Fitting a minibinder to a helical surface of a nucleotidyltransferase domain

A surface that mixes oily and charged side chains sets a binder two tasks: to cover the hydrocarbon closely, and to do so without stranding the charges nearby. Such a site lay on the helices of our target, a polymerase beta nucleotidyltransferase domain-containing protein from candidate division TM6 bacterium GW2011_GWF2_30_66. Every structure and every effect on binding described here came from computer prediction, not from measurement.

Target sequence: MSLKPEYKEKILGILTVLFPTAKIYLFGSRAGDKHGEMSDIDIAIEDITEIEPRRMGEAKNMLGESLIPYKIDIVNFHKVSKEMQYFIKKDGILWKS

Starting minibinder, 80 residues: MKKKRKKKDRARYRAVLRLIKIGRRVLKTGNPNFEGFSSFLAALEAMLRYAPSSMKSRDLKRKFRKVFRELRREFRRRRR

Modelled complex:
């Protein structure tokens, strides 16, 4: 279940530089009780301004270079379905406001 | 084949330049967490490790490494 605090800190460090005004959520299997040890890290980024797709790709590339031993998937909160938005807010873990 | 790799190299260096500009802006206008910005710098350095084979790409890599070192130096100075 738990993610090492150092991995959370690295992810937040990179994402806060790239999206300084965004809220950042952990969601998906690692936010719940039932996940495997090797589950992906699913992150939602909710910014007050539109995020160009290129910026999302650059963020994913930087996270891939961070030596965290899990796949990190990031999504633009405003581009996922309203149902997914609801579940991220309801069941996700707010990492940064 | 060489044309496709050249486009990929240019896109990568453009991305690195944008990321350096973002880092500078954060240093100018924010009070970044030291460990967070250090993680950003480490990832950015890893992205710069790609070594283009052409002469022009070598010049670009050298310029970006210089700008990266300046950014890192400024971060260290603000750490005091």
């Amino acid at each position: 279940m738990s993610l090492k605090p150092e991995y959370k800190e690295k992810i937040l460090g990179i994402l806060t530089v790239l999206f300084p005004t965004a809220k950042i959520y952990l969601f998906g299997s690692r936010a719940g009780d039932k996940h495997g040890e090797m589950s992906d890290i699913d992150i939602a980024i909710e910014d007050i301004t539109e995020i160009e797709p290129r910026r999302m790709g650059e963020a994913k590339n930087m996270l891939g270079e961070s030596l965290i031993p899990y796949k990190i998937d990031i999504v633009n909160f405003h581009k996922v379905s309203k149902e997914m938005q609801y579940f991220i807010k309801k069941d996700g873990i707010l990492w940064k406001s | 084949m060489k044309k496709k790799r050249k486009k990929k190299d240019r896109a990568r260096y453009r991305a690195v330049l944008r990321l350096i500009k973002i880092g500078r802006r954060v240093l100018k206008t924010g009070n970044p967490n030291f460990e967070g910005f250090s993680s950003f710098l480490a990832a950015l350095e890893a992205m710069l490790r790609y070594a283009p084979s052409s002469m022009k790409s070598r010049d670009l890599k050298r310029k970006f490494r210089k700008v990266f070192r300046e950014l890192r130096r400024e971060f260290r100075r603000r750490r005091r």

The target offered a nonpolar patch of I14, V17, L18 and M62, together with the charged residues E9, K10, R54, E58 and E65. The binder met it with its first two helices. Each step altered the baseline, meaning the best design up to that point, and was judged against it. Substituted positions always belong to the binder.

Step 1. The first substitution was F to M at position 40, in helix 2, where the phenyl ring rested against target V17, L18 and M62. It was predicted to be strongly deleterious, and the complex could no longer be modelled with confidence. Methionine is also hydrophobic, but its thin, flexible chain probably could not span three target residues as a broad, rigid ring did.

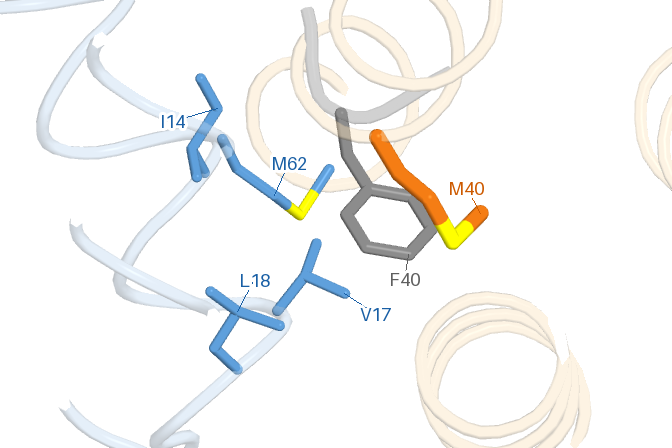
F to M at position 40, laid onto the baseline pose, with the old side chain in gray, the new one in orange and target I14, V17, L18 and M62 in blue. Only one of the repeated predictions is pictured each time, with dashes for its possible hydrogen bonds; some don't hold up in repeat predictions, and the text doesn't count them.

Step 2. In helix 1, L to T at position 19 replaced a leucine that lay against target M62. The prediction was deleterious. Threonine still reached M62, but it is shorter, partly polar and branched at the beta carbon, so it likely gave a poorer nonpolar contact and suited the helix less well.

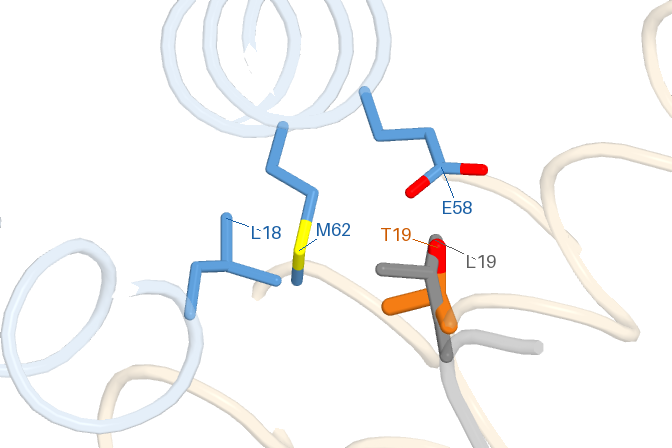
L to T at position 19, with target L18, E58 and M62.

Step 3. S to H at position 39 changed a helix 2 serine that only grazed target K10 and I14. This was predicted to be beneficial, and H39 entered the baseline. The histidine settled against K10. A ring can lie along the hydrocarbon stem of a lysine, which plausibly turned a glancing contact into a useful one.

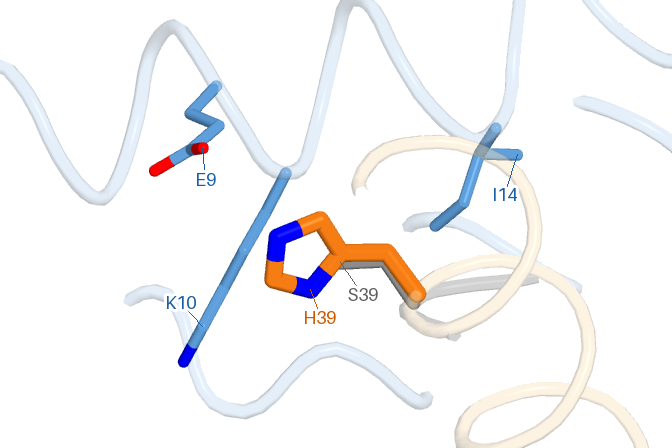
S to H at position 39, with target E9, K10 and I14.

Step 4. Binder E35, in helix 2, sat near the like charge of target E9, and E to D at position 35 shortened it by one carbon. The predicted effect was neutral, so E35 stayed. The aspartate made no lasting contact with the target. Since drawing the charge back gained nothing, the repulsion was probably mild.

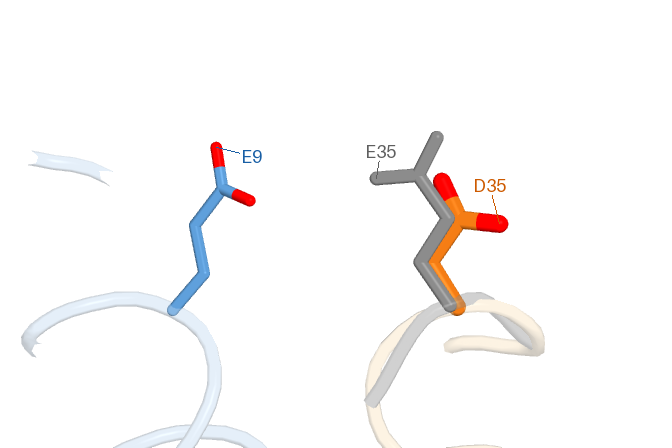
E to D at position 35, with target E9.

Step 5. Next came V to W at position 26, a helix 1 residue in faint contact with target V17. The substitution was predicted to be severely deleterious. No reliable binding arrangement emerged. A light contact need not mean spare room, and the large indole may have crowded either the target or the binder's own helices.

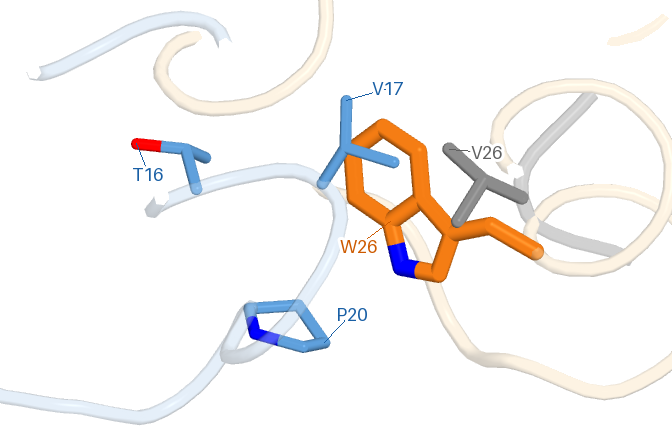
V to W at position 26, with target T16, V17 and P20.

Step 6. Two helix 2 substitutions were made together: H to D at position 39, which had rested on target K10, and A to Y at position 46, which had rested on target E65. The pair was predicted to be strongly deleterious, leaving the binder's placement uncertain. Aspartate gave up the ring and put a negative charge near target E9 as well as K10, while tyrosine added bulk where a methyl group had sufficed. Either could have been responsible.

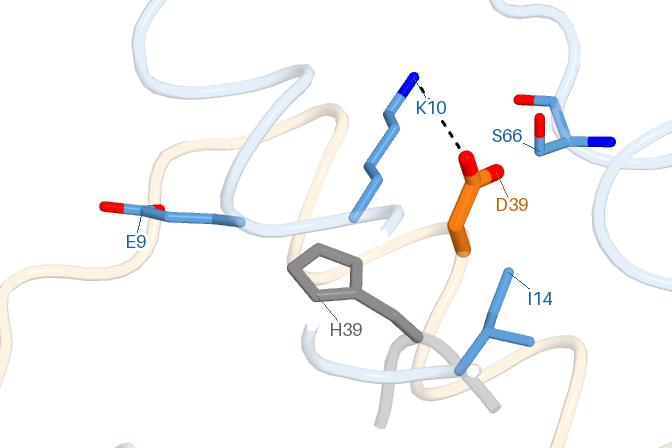
H to D at position 39, with target E9, K10, I14 and S66.

Step 7. G to A at position 36 added a methyl group where helix 2 brushed target G13 and I14. It was predicted to be neutral and was not kept. The alanine fitted against G13, so there appeared to be room for a methyl group, though little to gain from one.

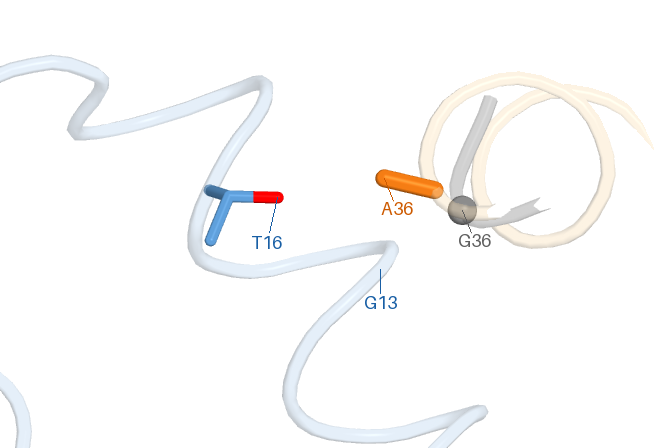
G to A at position 36, with target G13 and T16.

Step 8. The same glycine, lightly touching target G13 and I14, was changed again, this time by G to Q at position 36. A strongly deleterious effect was predicted, with no dependable model of the complex. Because target G13 has no side chain, the two backbones could approach closely here, and a long polar glutamine probably did not fit between them.

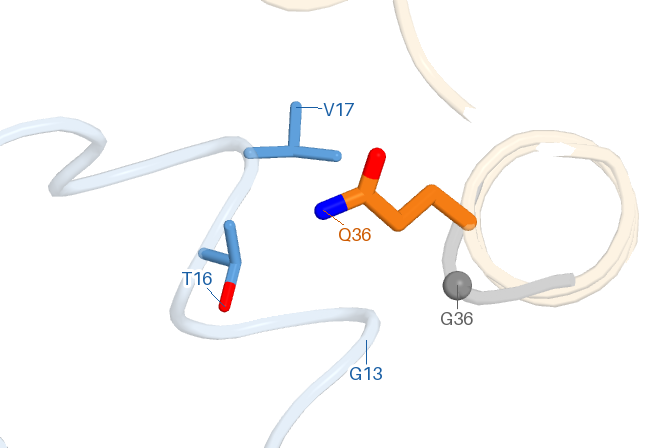
G to Q at position 36, laid onto the baseline pose, with target G13, T16 and V17.

Step 9. F to Y at position 37 added a hydroxyl to a helix 2 ring that leaned on target V17. Small as it was, the substitution was predicted to be highly deleterious, and the docking became uncertain. The hydroxyl may have lacked space or a hydrogen-bond partner, since burying an unpaired polar group is costly.

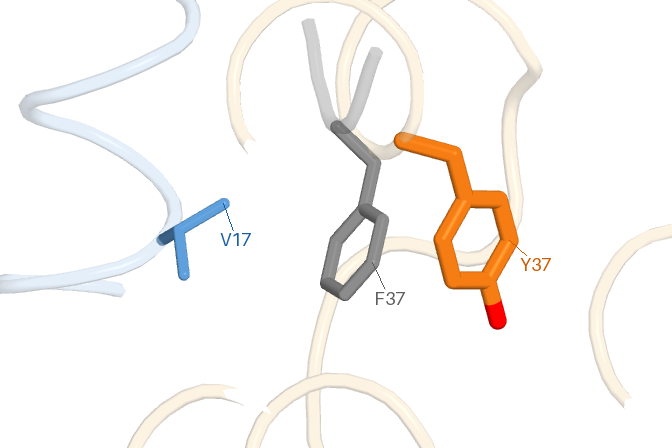
F to Y at position 37, laid onto the baseline pose, with target V17.

Step 10. L to F at position 19 put an aromatic ring in place of the leucine touching target M62. This was predicted to be strongly deleterious. The binder found no convincing position on the target. Taken with the threonine result, this suggested a space of particular shape, which a larger hydrophobic group could overfill.

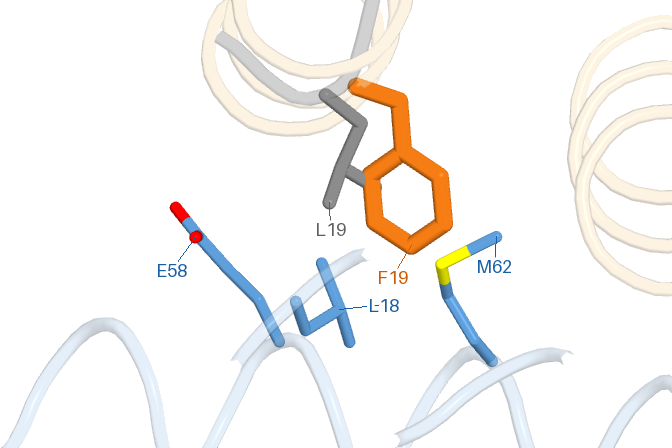
L to F at position 19, laid onto the baseline pose, with target L18, E58 and M62.

Step 11. This step combined F to Y at position 40 with Y to K at position 50, both in helix 2. The phenylalanine had covered target V17, L18 and M62, and the tyrosine had just reached target E65. Together they were predicted to be beneficial, and both joined the baseline. Y40 kept the three contacts and added target I14, while K50 formed a salt bridge with E65. Binder I22 lost a contact with target R55. Wider coverage of the patch and the new charge pair were both plausible causes, but neither substitution was tried alone.

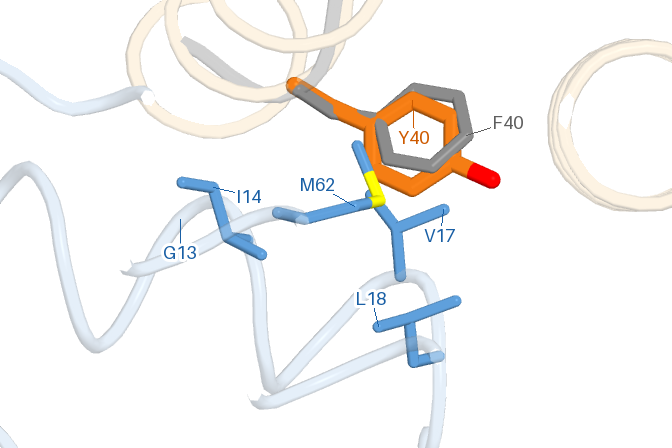
F to Y at position 40, with target G13, I14, V17, L18 and M62.

Step 12. L to A at position 44 trimmed a helix 2 leucine that bore on target M62. The predicted result was strongly deleterious. Alanine scarcely reached M62, and helix 1 lost contacts too: binder R18 no longer lay against target R54, nor binder I22 against target L18. Binder E35 also came near target E9. These scattered changes suggested that the leucine helped hold both helices in position.

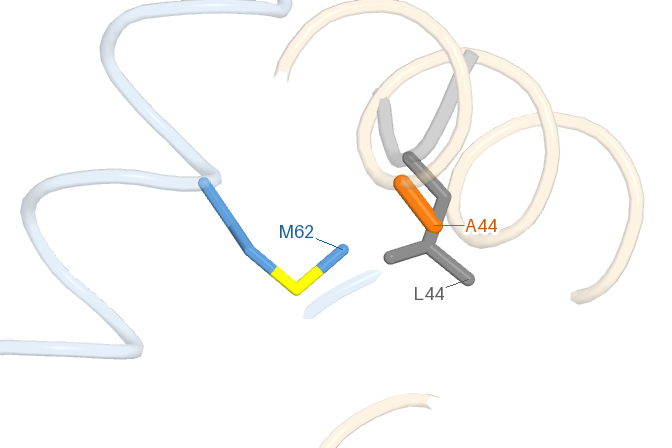
L to A at position 44, with target M62.

Step 13. P to V at position 52 altered a helix 2 residue that had no regular contact with the target. The substitution was predicted to be beneficial and was carried forward. Valine made no such contact either, and the only new feature was binder E35 approaching the like charge of target E9. The contacts therefore did not explain the gain. Replacing proline restores a backbone NH, which may have helped the binder's own fold.

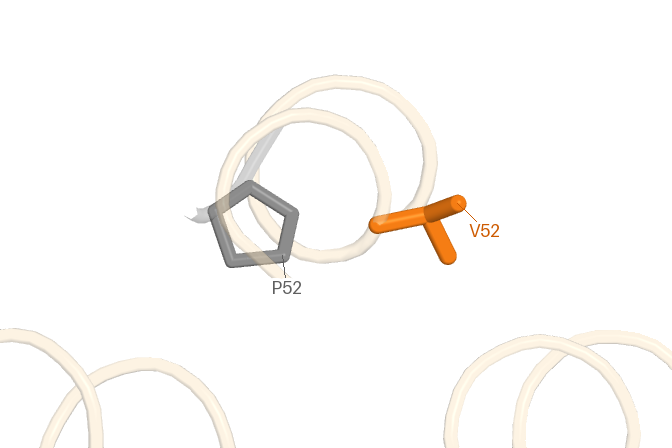
P to V at position 52, with the old binder laid onto the new pose and no target residue near enough to draw.

Step 14. L to I at position 19 exchanged the leucine on target M62 for its isomer. It was predicted to be deleterious. Isoleucine touched both E58 and M62 of the target, but binder M47 lost its own contact with M62. With size and hydrophobicity unchanged, the likely cause was shape: branching nearer the backbone may have disturbed the fit around that methionine.

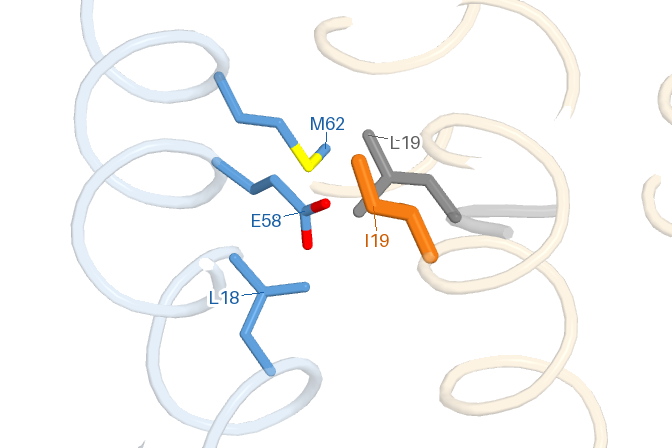
L to I at position 19, with target L18, E58 and M62.

Step 15. A to E at position 15, in helix 1, was paired with G to I at position 36. The alanine had skimmed target E58, and the glycine target G13 and I14. The combination was predicted to be deleterious. E15 lay against target E58 and N61 and hydrogen-bonded to N61, while I36 pressed on G13. Putting one carboxylate beside another, or bulk into a narrow gap, could have outweighed the hydrogen bond.

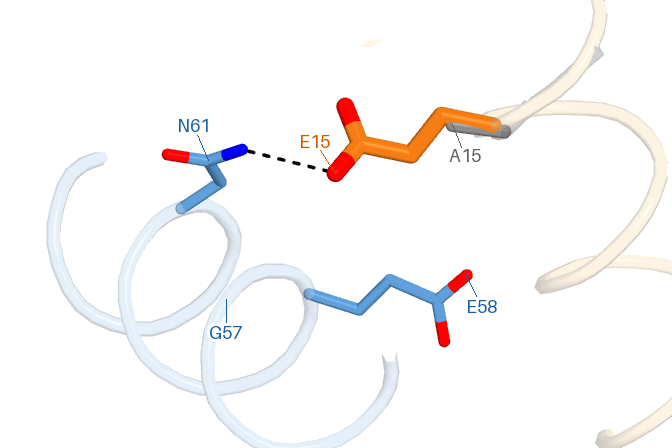
A to E at position 15, with target G57, E58 and N61.

Step 16. L to I at position 19 was combined with R to A at position 25, also in helix 1. The leucine had contacted target M62, whereas the arginine had no settled partner on the target. The prediction for the pair was deleterious. I19 again met target E58 and M62, and A25 stayed clear of the target. The isoleucine had been unfavorable alone, so it probably accounted for this loss too.

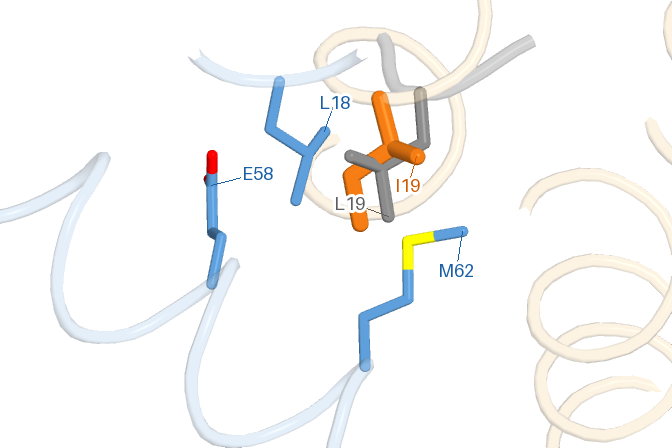
L to I at position 19, with target L18, E58 and M62.

Step 17. G to I at position 36, the glycine skirting target G13 and I14, was accompanied by K to R at position 66, a helix 3 residue without a persistent target contact. These were predicted to be deleterious together. I36 sat against G13, and R66 remained uninvolved. The isoleucine was the likelier culprit, being shared with step 15 and consistent with the glutamine result, although it was never tested by itself.

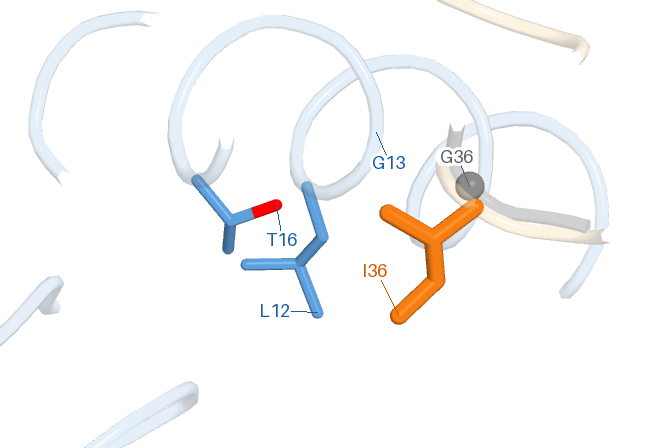
G to I at position 36, with target L12, G13 and T16.

Step 18. H to F at position 39 swapped the ring lying on target K10 for a nonpolar one. The effect was predicted to be neutral, and histidine was retained. Phenylalanine contacted target E9 as well as K10, and binder A15 moved against target E58, without a net gain. A flat ring thus seemed to matter more here than the nitrogens of histidine.

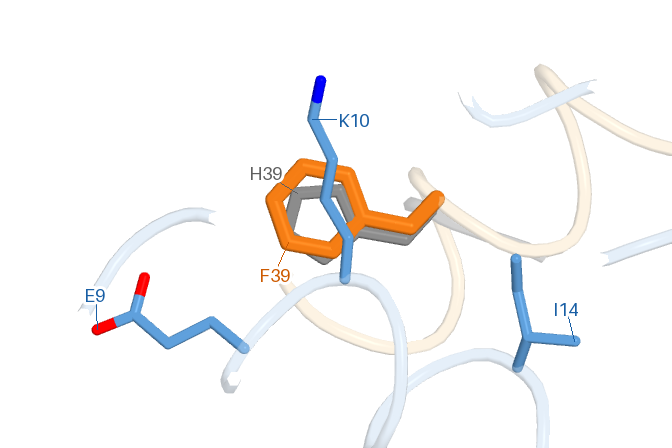
H to F at position 39, with target E9, K10 and I14.

The best design overall was the one from step 13. It carried S to H at position 39, F to Y at position 40, Y to K at position 50 and P to V at position 52. Its interface was modelled with confidence, and it was predicted to be a large improvement on the start.

Final sequence: MKKKRKKKDRARYRAVLRLIKIGRRVLKTGNPNFEGFSHYLAALEAMLRKAVSSMKSRDLKRKFRKVFRELRREFRRRRR

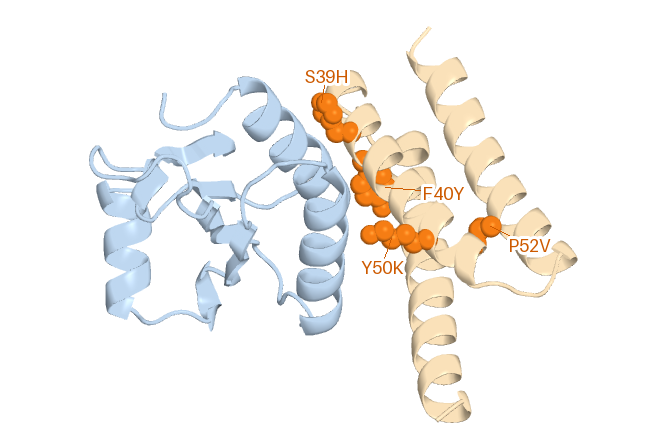
The final complex, with the target in pale blue, the binder in pale orange and the side chains that differ from the start as orange spheres.

What, then, did this target want from a binder? At the center, the predictions favored an aromatic ring at position 40, spread over target I14, V17, L18 and M62. Around it stood binder F37 on target V17, I22 on target L18, A43 on target I14 and M62, and L19 and M47 on target M62. Position 19 preferred leucine to every alternative tried. Position 44 preferred leucine to alanine, even though it was not among the direct contacts in the final model.

At the rim, the predictions favored a ring at position 39, histidine or phenylalanine, against target K10. Positive side chains met the target's glutamates, with binder R18 pairing with E58 and binder K50 with E65, although the value of neither bridge was isolated. Away from the interface, valine was preferred to proline at position 52.

The predictions argued against methionine at position 40, tyrosine at 37, tryptophan at 26 and, as far as it was tested, anything larger than alanine at 36. Acids at positions 15 and 39 and tyrosine at 46 were suspect, but appeared only in pairs of substitutions. Overall, the models favored side chains closely matched in shape to the nonpolar patch, and small ones where the backbones drew together.